# Shaping a nanobody against an arginine phosphatase

The target is a low molecular weight protein arginine phosphatase from Sporosarcina, and the binder is a nanobody.

Target sequence: MNICFICTGNTCRSPLAEGILKSKQLEGVSVRSAGLYATDGVLISNHSRYLLEKHGMPVTPTSRRFKDRDLAWADLILTMTVAHRDMLRIAVPNESNKILTLKEYVGAAEYDVQDPYGGNPEVYQQTFEELSDQIDVLARKLMGEQK

Starting nanobody: QVQLQESGGGLVQAGGSLRLSCAASGNTLSIFLIGWYRQAPGKERELVASILFIELTNYADSVKGRFTISRDNAKNTVYLQMNSLKPEDTAVYYCAARIVRIGSDGDIRLDNPTYWGQGTQVTVSS

Here is the predicted structure of the unmutated complex.
Amino acid sequence: MNICFICTGNTCRSPLAEGILKSKQLEGVSVRSAGLYATDGVLISNHSRYLLEKHGMPVTPTSRRFKDRDLAWADLILTMTVAHRDMLRIAVPNESNKILTLKEYVGAAEYDVQDPYGGNPEVYQQTFEELSDQIDVLARKLMGEQK
Amino acid sequence: QVQLQESGGGLVQAGGSLRLSCAASGNTLSIFLIGWYRQAPGKERELVASILFIELTNYADSVKGRFTISRDNAKNTVYLQMNSLKPEDTAVYYCAARIVRIGSDGDIRLDNPTYWGQGTQVTVSS
Repeated sequence: MNICFICTGNTCRSPLAEGILKSKQLEGVSVRSAGLYATDGVLISNHSRYLLEKHGMPVTPTSRRFKDRDLAWADLILTMTVAHRDMLRIAVPNESNKILTLKEYVGAAEYDVQDPYGGNPEVYQQTFEELSDQIDVLARKLMGEQK
Repeated sequence: QVQLQESGGGLVQAGGSLRLSCAASGNTLSIFLIGWYRQAPGKERELVASILFIELTNYADSVKGRFTISRDNAKNTVYLQMNSLKPEDTAVYYCAARIVRIGSDGDIRLDNPTYWGQGTQVTVSS
């Protein structure tokens, strides 16, 4: 199961999601992240790196732009917002079945993870906690589907 | 606040080639995707090819391997290279743009309107 998390710049939200899911070390699950408007090789937010390091989670230190090869590689694309999901579904309508928001996929009532960019450490902590809660549900769902 | 102008249509023999151009003006930095659509008489408008702002392209099955979409960022122009044309490719070809805006939360939002060009006729004779 190849999973790709998507946000705008791949510097704040999707690196957190990647690190959190990788830290669970799920058998048969490969994880990456990318951004729709990312520049390759930009350092991720210091706040996001700090939170991952504080919790002993893997850090992918630089951003990546979402490319055709990521689309081909992914079995499931989990976006941070409905806008990201809809942009991708519009661009590649034949792939829409594998493109959902993270929160939609795990059955949350609201589908968007807000961008903490420009926020203080408390905003980043809140984003980390929300992603952790949603990815705990994701991990259970992935293991149940593999049974 | 985006305007699109198509060009490059015309009459061509089967097996021939045409290159369509879509020149964008106005608020072009907000464009996240440009697509080519076609509509033959009595049929619904259908997506032919699209290009996400960078590095992601999509093609209808009926044109894969024959059509190529590309972009010249310096000219704000998207091209559709059509090779090995068939009579069933005959249609009015439309360029369309989808845009984003920055929301009050500072994140990108998809704008609802699609911006369409006026269309250019492509006719492929057998």

The target's site combines a largely hydrophobic helical face (Ala83, Met87, Leu88, Ile90, Ala91) with loops carrying Leu36, Tyr37, Arg65 and Phe66. Its Asp68 and Asp86 add negative charge.

Numbering is sequential along each chain, without an antibody scheme. None of these nanobodies has been made or assayed, so every structure and outcome is computed. Each mutant is compared with the baseline, the best design up to that point.

## 1. L52F+F53L+I54T

In the binder's CDR2, Leu52 rests on target Ala91, Phe53 grazes Tyr37, and Ile54 lies against Arg65. What happens when all three change?

Prediction: The mutant scores far above the starting design and becomes the baseline. Phe52 reaches target Leu36, Met87, Leu88 and Ala91, Leu53 settles against Tyr37, and Thr54 only brushes Arg65. The ring plausibly fills a hydrophobic hollow, though credit belongs to the three replacements jointly.

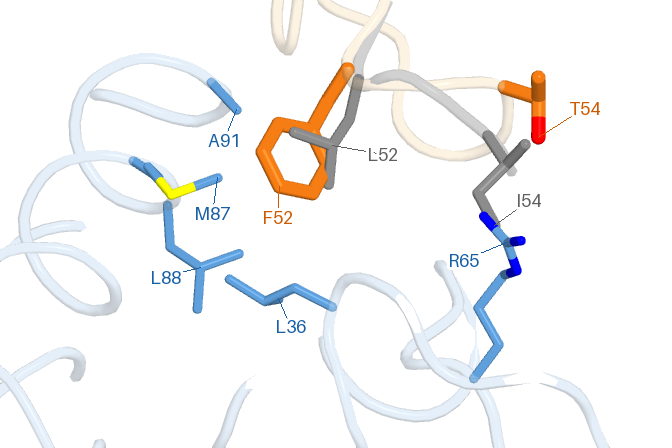
L52F and I54T near target Leu36, Arg65, Met87, Leu88 and Ala91, with old side chains gray, new ones orange and target residues blue. These views use one predicted model apiece and draw its polar contacts as dashes; the discussion ignores those that don't recur across predictions.

## 2. F32V+E55Y+L56H

Binder Phe32, in CDR1, touches target Met87. In CDR2, Glu55 skims target Arg65 and Lys67, while Leu56 meets Phe66, Asp68 and Val92. How do valine, tyrosine and histidine compare?

Prediction: This mutant is far less likely to bind, by the model, which cannot place it reliably. Shrinking Phe32 and making position 56 polar may each weaken hydrophobic packing, but the effects cannot be separated.

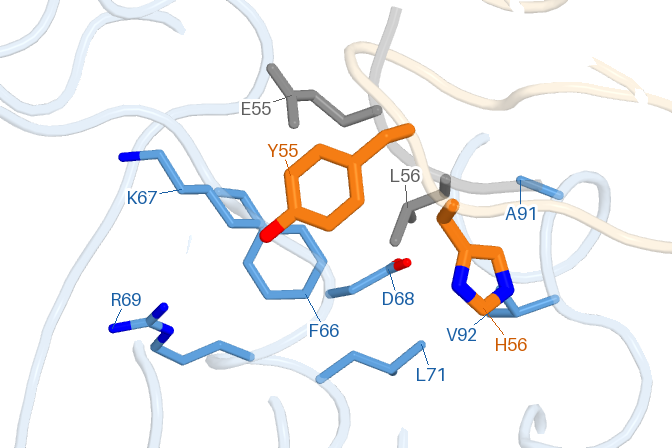
L56H and E55Y beside target Phe66, Lys67, Asp68 and Val92.

## 3. L53D+D107Y+I108L

Binder Leu53 contacts target Tyr37. In CDR3, Asp107 forms a salt bridge with target Arg13 near the like-charged Asp115, and Ile108 touches Tyr37 and Met87. What follows from changing both loops?

Prediction: The combination is predicted to be severely damaging, and no dependable pose emerges. Charge at the hydrophobic position 53 or bulk at 107 could be responsible.

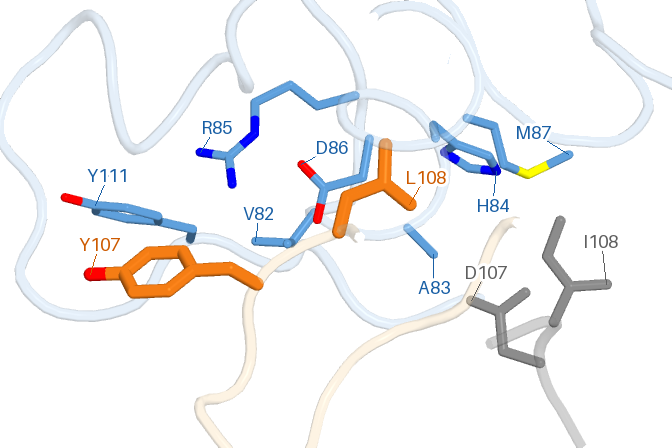
I108L and D107Y, overlaid on the baseline pose, near target Ala83, His84, Met87 and Tyr111.

## 4. F32V+L53F+R109V

Binder Phe32 and Leu53 lean on target Met87 and Tyr37 respectively, while CDR3's Arg109 has no lasting contact. Where does this trio lead?

Prediction: It scores far below the baseline, with its placement uncertain. F32V has now appeared in two such mutants, which casts suspicion on it without isolating it.

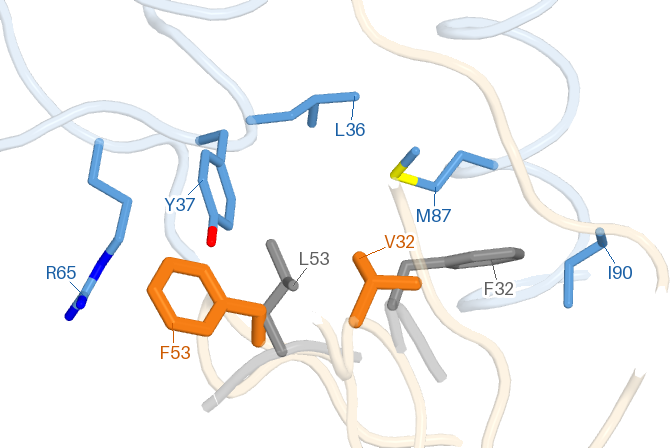
L53F and F32V with target Leu36, Tyr37, Met87 and Ile90.

## 5. L110Y

Leu110, in the binder's CDR3, lies across target Asp86 and Met87. What does an aromatic ring do here?

Prediction: A weaker binder is expected. Tyr110 keeps target Met87 but trades Asp86 for Ile90. Although new contacts appear elsewhere, the larger ring probably fits this part of the helix less well.

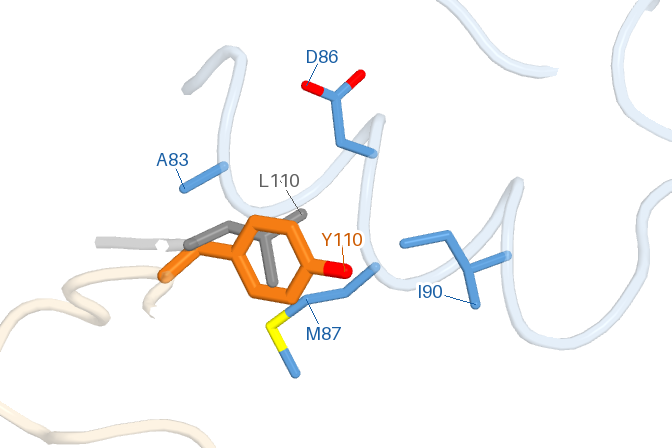
L110Y against target Ala83, Asp86, Met87 and Ile90.

## 6. I108L

Binder Ile108 touches target Tyr37 and Met87. Does the position of its branch matter?

Prediction: The replacement is predicted to be tolerated, with no clear gain, so the baseline stays. Leu108 keeps both partners, as might be expected of a similar aliphatic shape. Mutant 3's trouble therefore probably involves its other replacements.

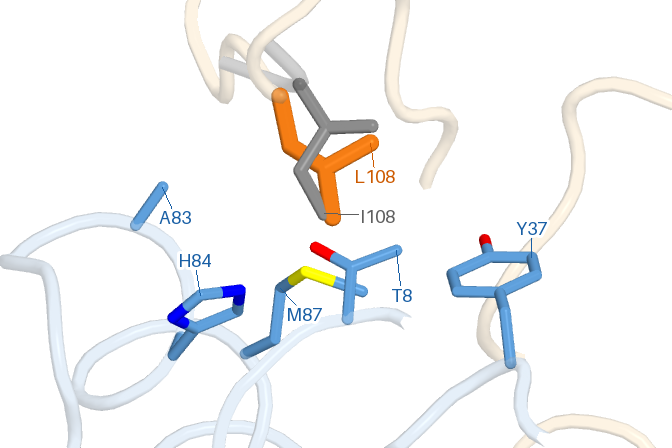
I108L beside target Tyr37, His84 and Met87.

## 7. E55W

Binder Glu55 sits at the fringe of target Arg65 and Lys67. What difference does tryptophan make?

Prediction: The mutant scores about level with the baseline and is not kept. Trp55 spreads over target Arg65, Phe66, Lys67 and Asp68. Covering this mostly charged stretch may simply offer little hydrophobic reward.

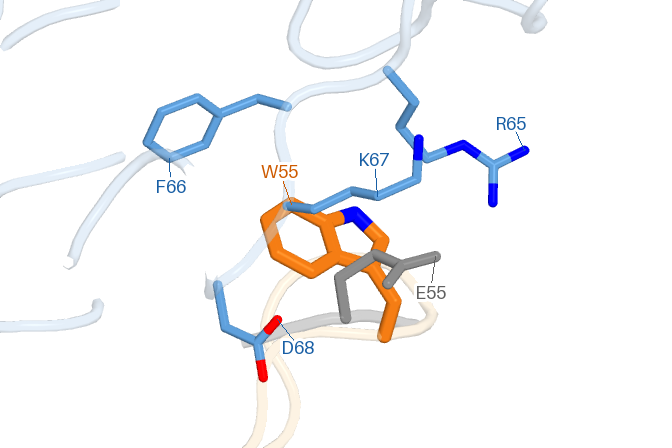
E55W along target Arg65, Phe66, Lys67 and Asp68.

## 8. L110I

Consider again binder Leu110, on target Asp86 and Met87. How does its isomer fare?

Prediction: Binding is predicted to be essentially unchanged, and Leu110 stays. Isoleucine touches the same two target residues, suggesting that a medium aliphatic side chain suffices.

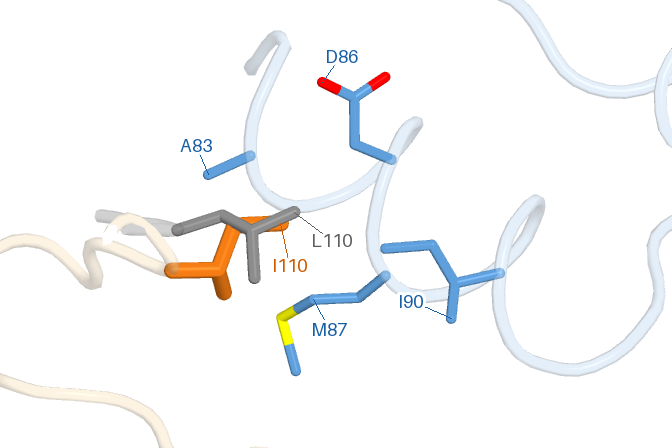
L110I next to target Ala83, Asp86, Met87 and Ile90.

## 9. F52L+D107S+I108T

Binder Phe52 nestles among target Leu36, Met87, Leu88 and Ala91. Asp107 pairs with target Arg13 near Asp115, and Ile108 meets Tyr37 and Met87. What do three smaller side chains bring?

Prediction: Together they are predicted to impair binding greatly, leaving no trustworthy pose. Lost hydrophobic bulk at 52 and 108 is a plausible cause, though no single replacement can be blamed.

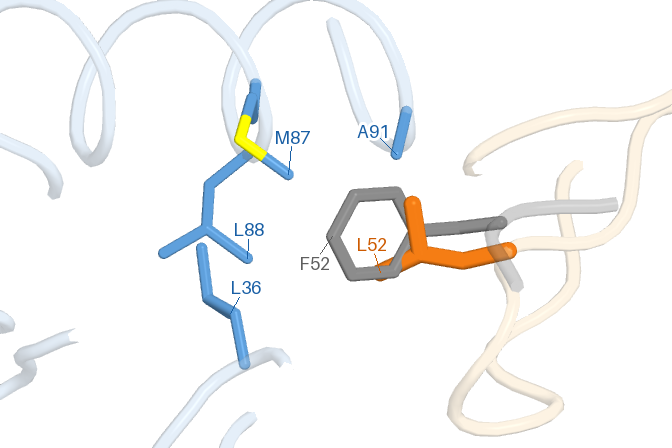
F52L among target Leu36, Met87, Leu88 and Ala91.

## 10. L110P

Binder Leu110 still rests on target Asp86 and Met87. What is the effect of proline?

Prediction: This mutant scores below the baseline. Pro110 holds no consistent contact with the target, and gains elsewhere do not compensate. Proline probably lacks the reach and may also constrain the loop.

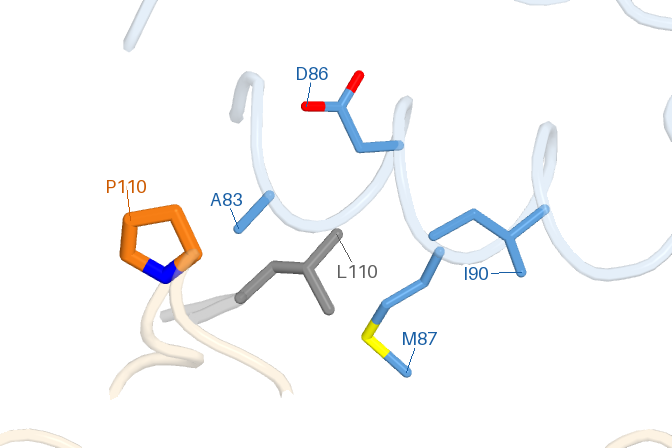
L110P near target Asp86, Met87 and Ile90.

## 11. L33K

Leu33, in the binder's CDR1, sits against target Ile90 and Ala91. How does lysine behave there?

Prediction: The mutant is expected to be a much weaker binder, and the model finds no convincing placement. Lysine likely brings a charge to a nonpolar surface that offers it no partner.

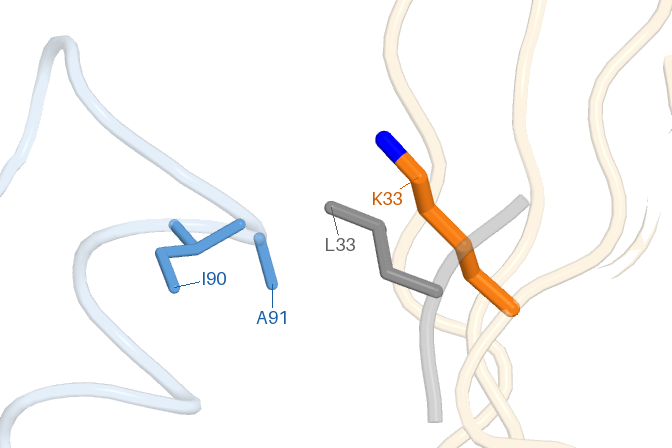
L33K facing target Ile90 and Ala91.

## 12. P113N

Pro113, late in the binder's CDR3, has no persistent contact with the target. What comes of asparagine here?

Prediction: P113N is predicted to be advantageous and joins the baseline. Asn113 also stays clear of the target, so contacts do not explain the gain. A change in the loop's preferred shape is one possibility.

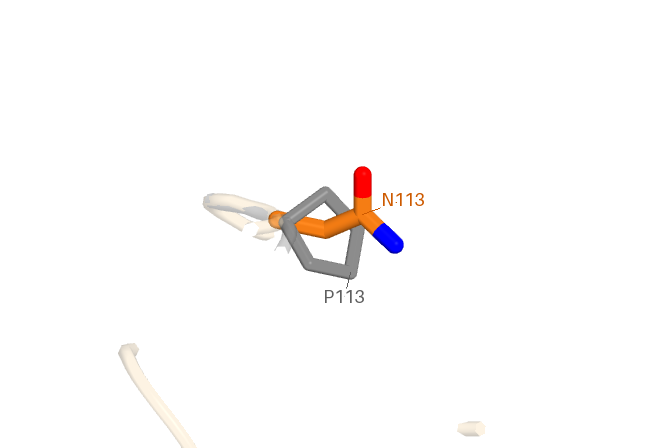
P113N, with no target residue close enough to draw.

## 13. L53E

In the updated baseline, binder Leu53 touches target Leu36 and Tyr37, and its backbone hydrogen-bonds to Arg65. What does glutamate do in these surroundings?

Prediction: The replacement is predicted to impair binding. Glu53 keeps Tyr37 and the hydrogen bond and adds a salt bridge to target Arg65, but loses Leu36. Binder Arg71 also comes near the like-charged Arg65. The ion pair apparently cannot offset that repulsion and the lost packing.

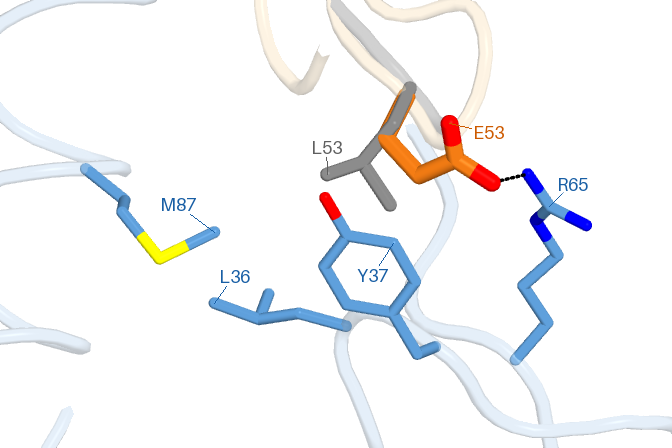
L53E amid target Leu36, Tyr37 and Arg65.

## 14. L53A+T54F+D107M

Binder Leu53 contacts target Leu36, Tyr37 and Arg65, Thr54 grazes Arg65, and Asp107 lies by Arg13 and Asp115. How do three nonpolar replacements perform?

Prediction: By the model, this mutant is less likely to bind. Ala53 just brushes target Leu36, Phe54 leans on Arg65, and Met107 meets Gln114 and Asp115. Binder Ile108 loses target Tyr37, as does position 53, which may explain the decline, though no replacement is isolated.

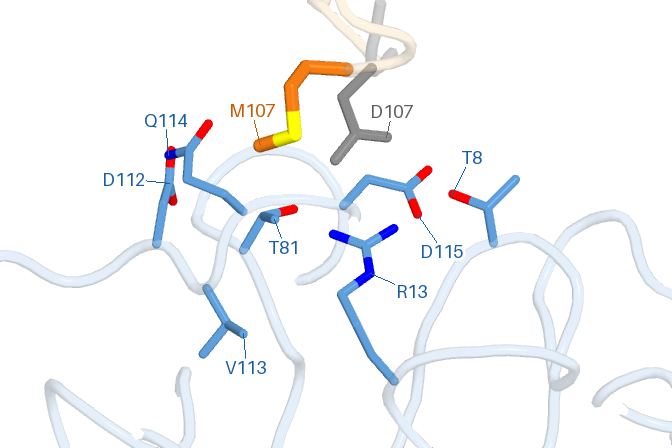
D107M near target Arg13, Gln114 and Asp115.

## 15. D107S

Binder Asp107 is attracted to target Arg13 but close to the negative Asp115. What happens with serine alone?

Prediction: A stronger binder is expected, and this becomes the baseline. Ser107 makes no regular contact, and binder Leu53 loses its hydrogen bond to target Arg65. However, binder Ile108 and Leu110 now reach target Ala83, and Phe32 reaches Ile90. Removing the charge with a small side chain may relieve repulsion and let CDR3 settle. Mutant 9's trouble thus probably involves F52L or I108T.

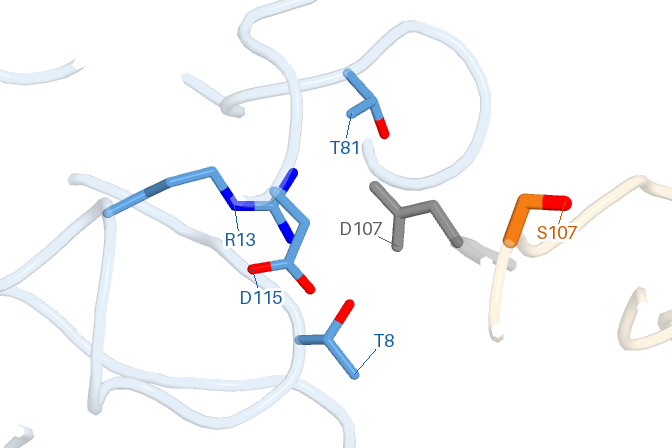
D107S near target Thr8, Arg13 and Asp115.

## The resulting design

The best design carries L52F+F53L+I54T+D107S+P113N. It scores far above the start, and its interface is predicted with confidence.

Final nanobody: QVQLQESGGGLVQAGGSLRLSCAASGNTLSIFLIGWYRQAPGKERELVASIFLTELTNYADSVKGRFTISRDNAKNTVYLQMNSLKPEDTAVYYCAARIVRIGSDGSIRLDNNTYWGQGTQVTVSS

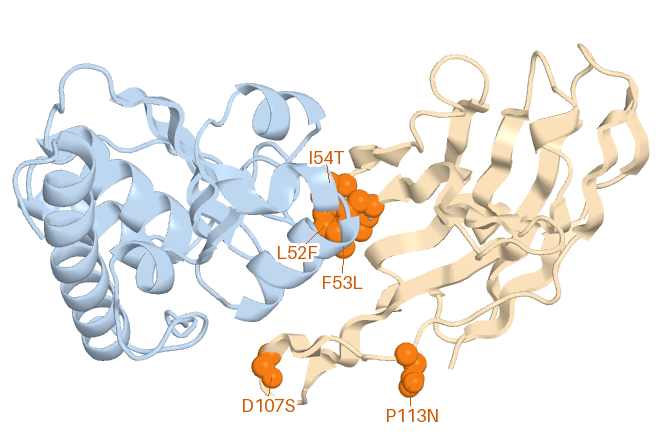
The final complex, with the target pale blue, the binder pale orange and side chains that differ from the start as orange spheres.

## What does this target want from a binder?

The predictions favor hydrophobic coverage of the target's helix around Met87 and the neighboring Leu36 and Tyr37. Binder Phe52 sits centrally, with Phe32 and Leu33 covering target Ile90 and Val100 touching Met87. Leucine suits binder position 53, and either leucine or isoleucine suits 108 and 110.

At the edge, binder Thr54 hydrogen-bonds to the backbone of target Phe66 in the final model, and Leu56 meets target Asp68, Leu71 and Val92. Binder position 55 accepts glutamate or tryptophan. Small, neutral serine is favored at 107 and asparagine at 113, although neither steadily touches the target.

The predictions argue against lysine at binder position 33, glutamate at 53, and tyrosine or proline at 110. Shrinking Phe32 or Phe52 looks risky, on evidence from combined replacements only. An added salt bridge or broader contact does not by itself improve predicted binding.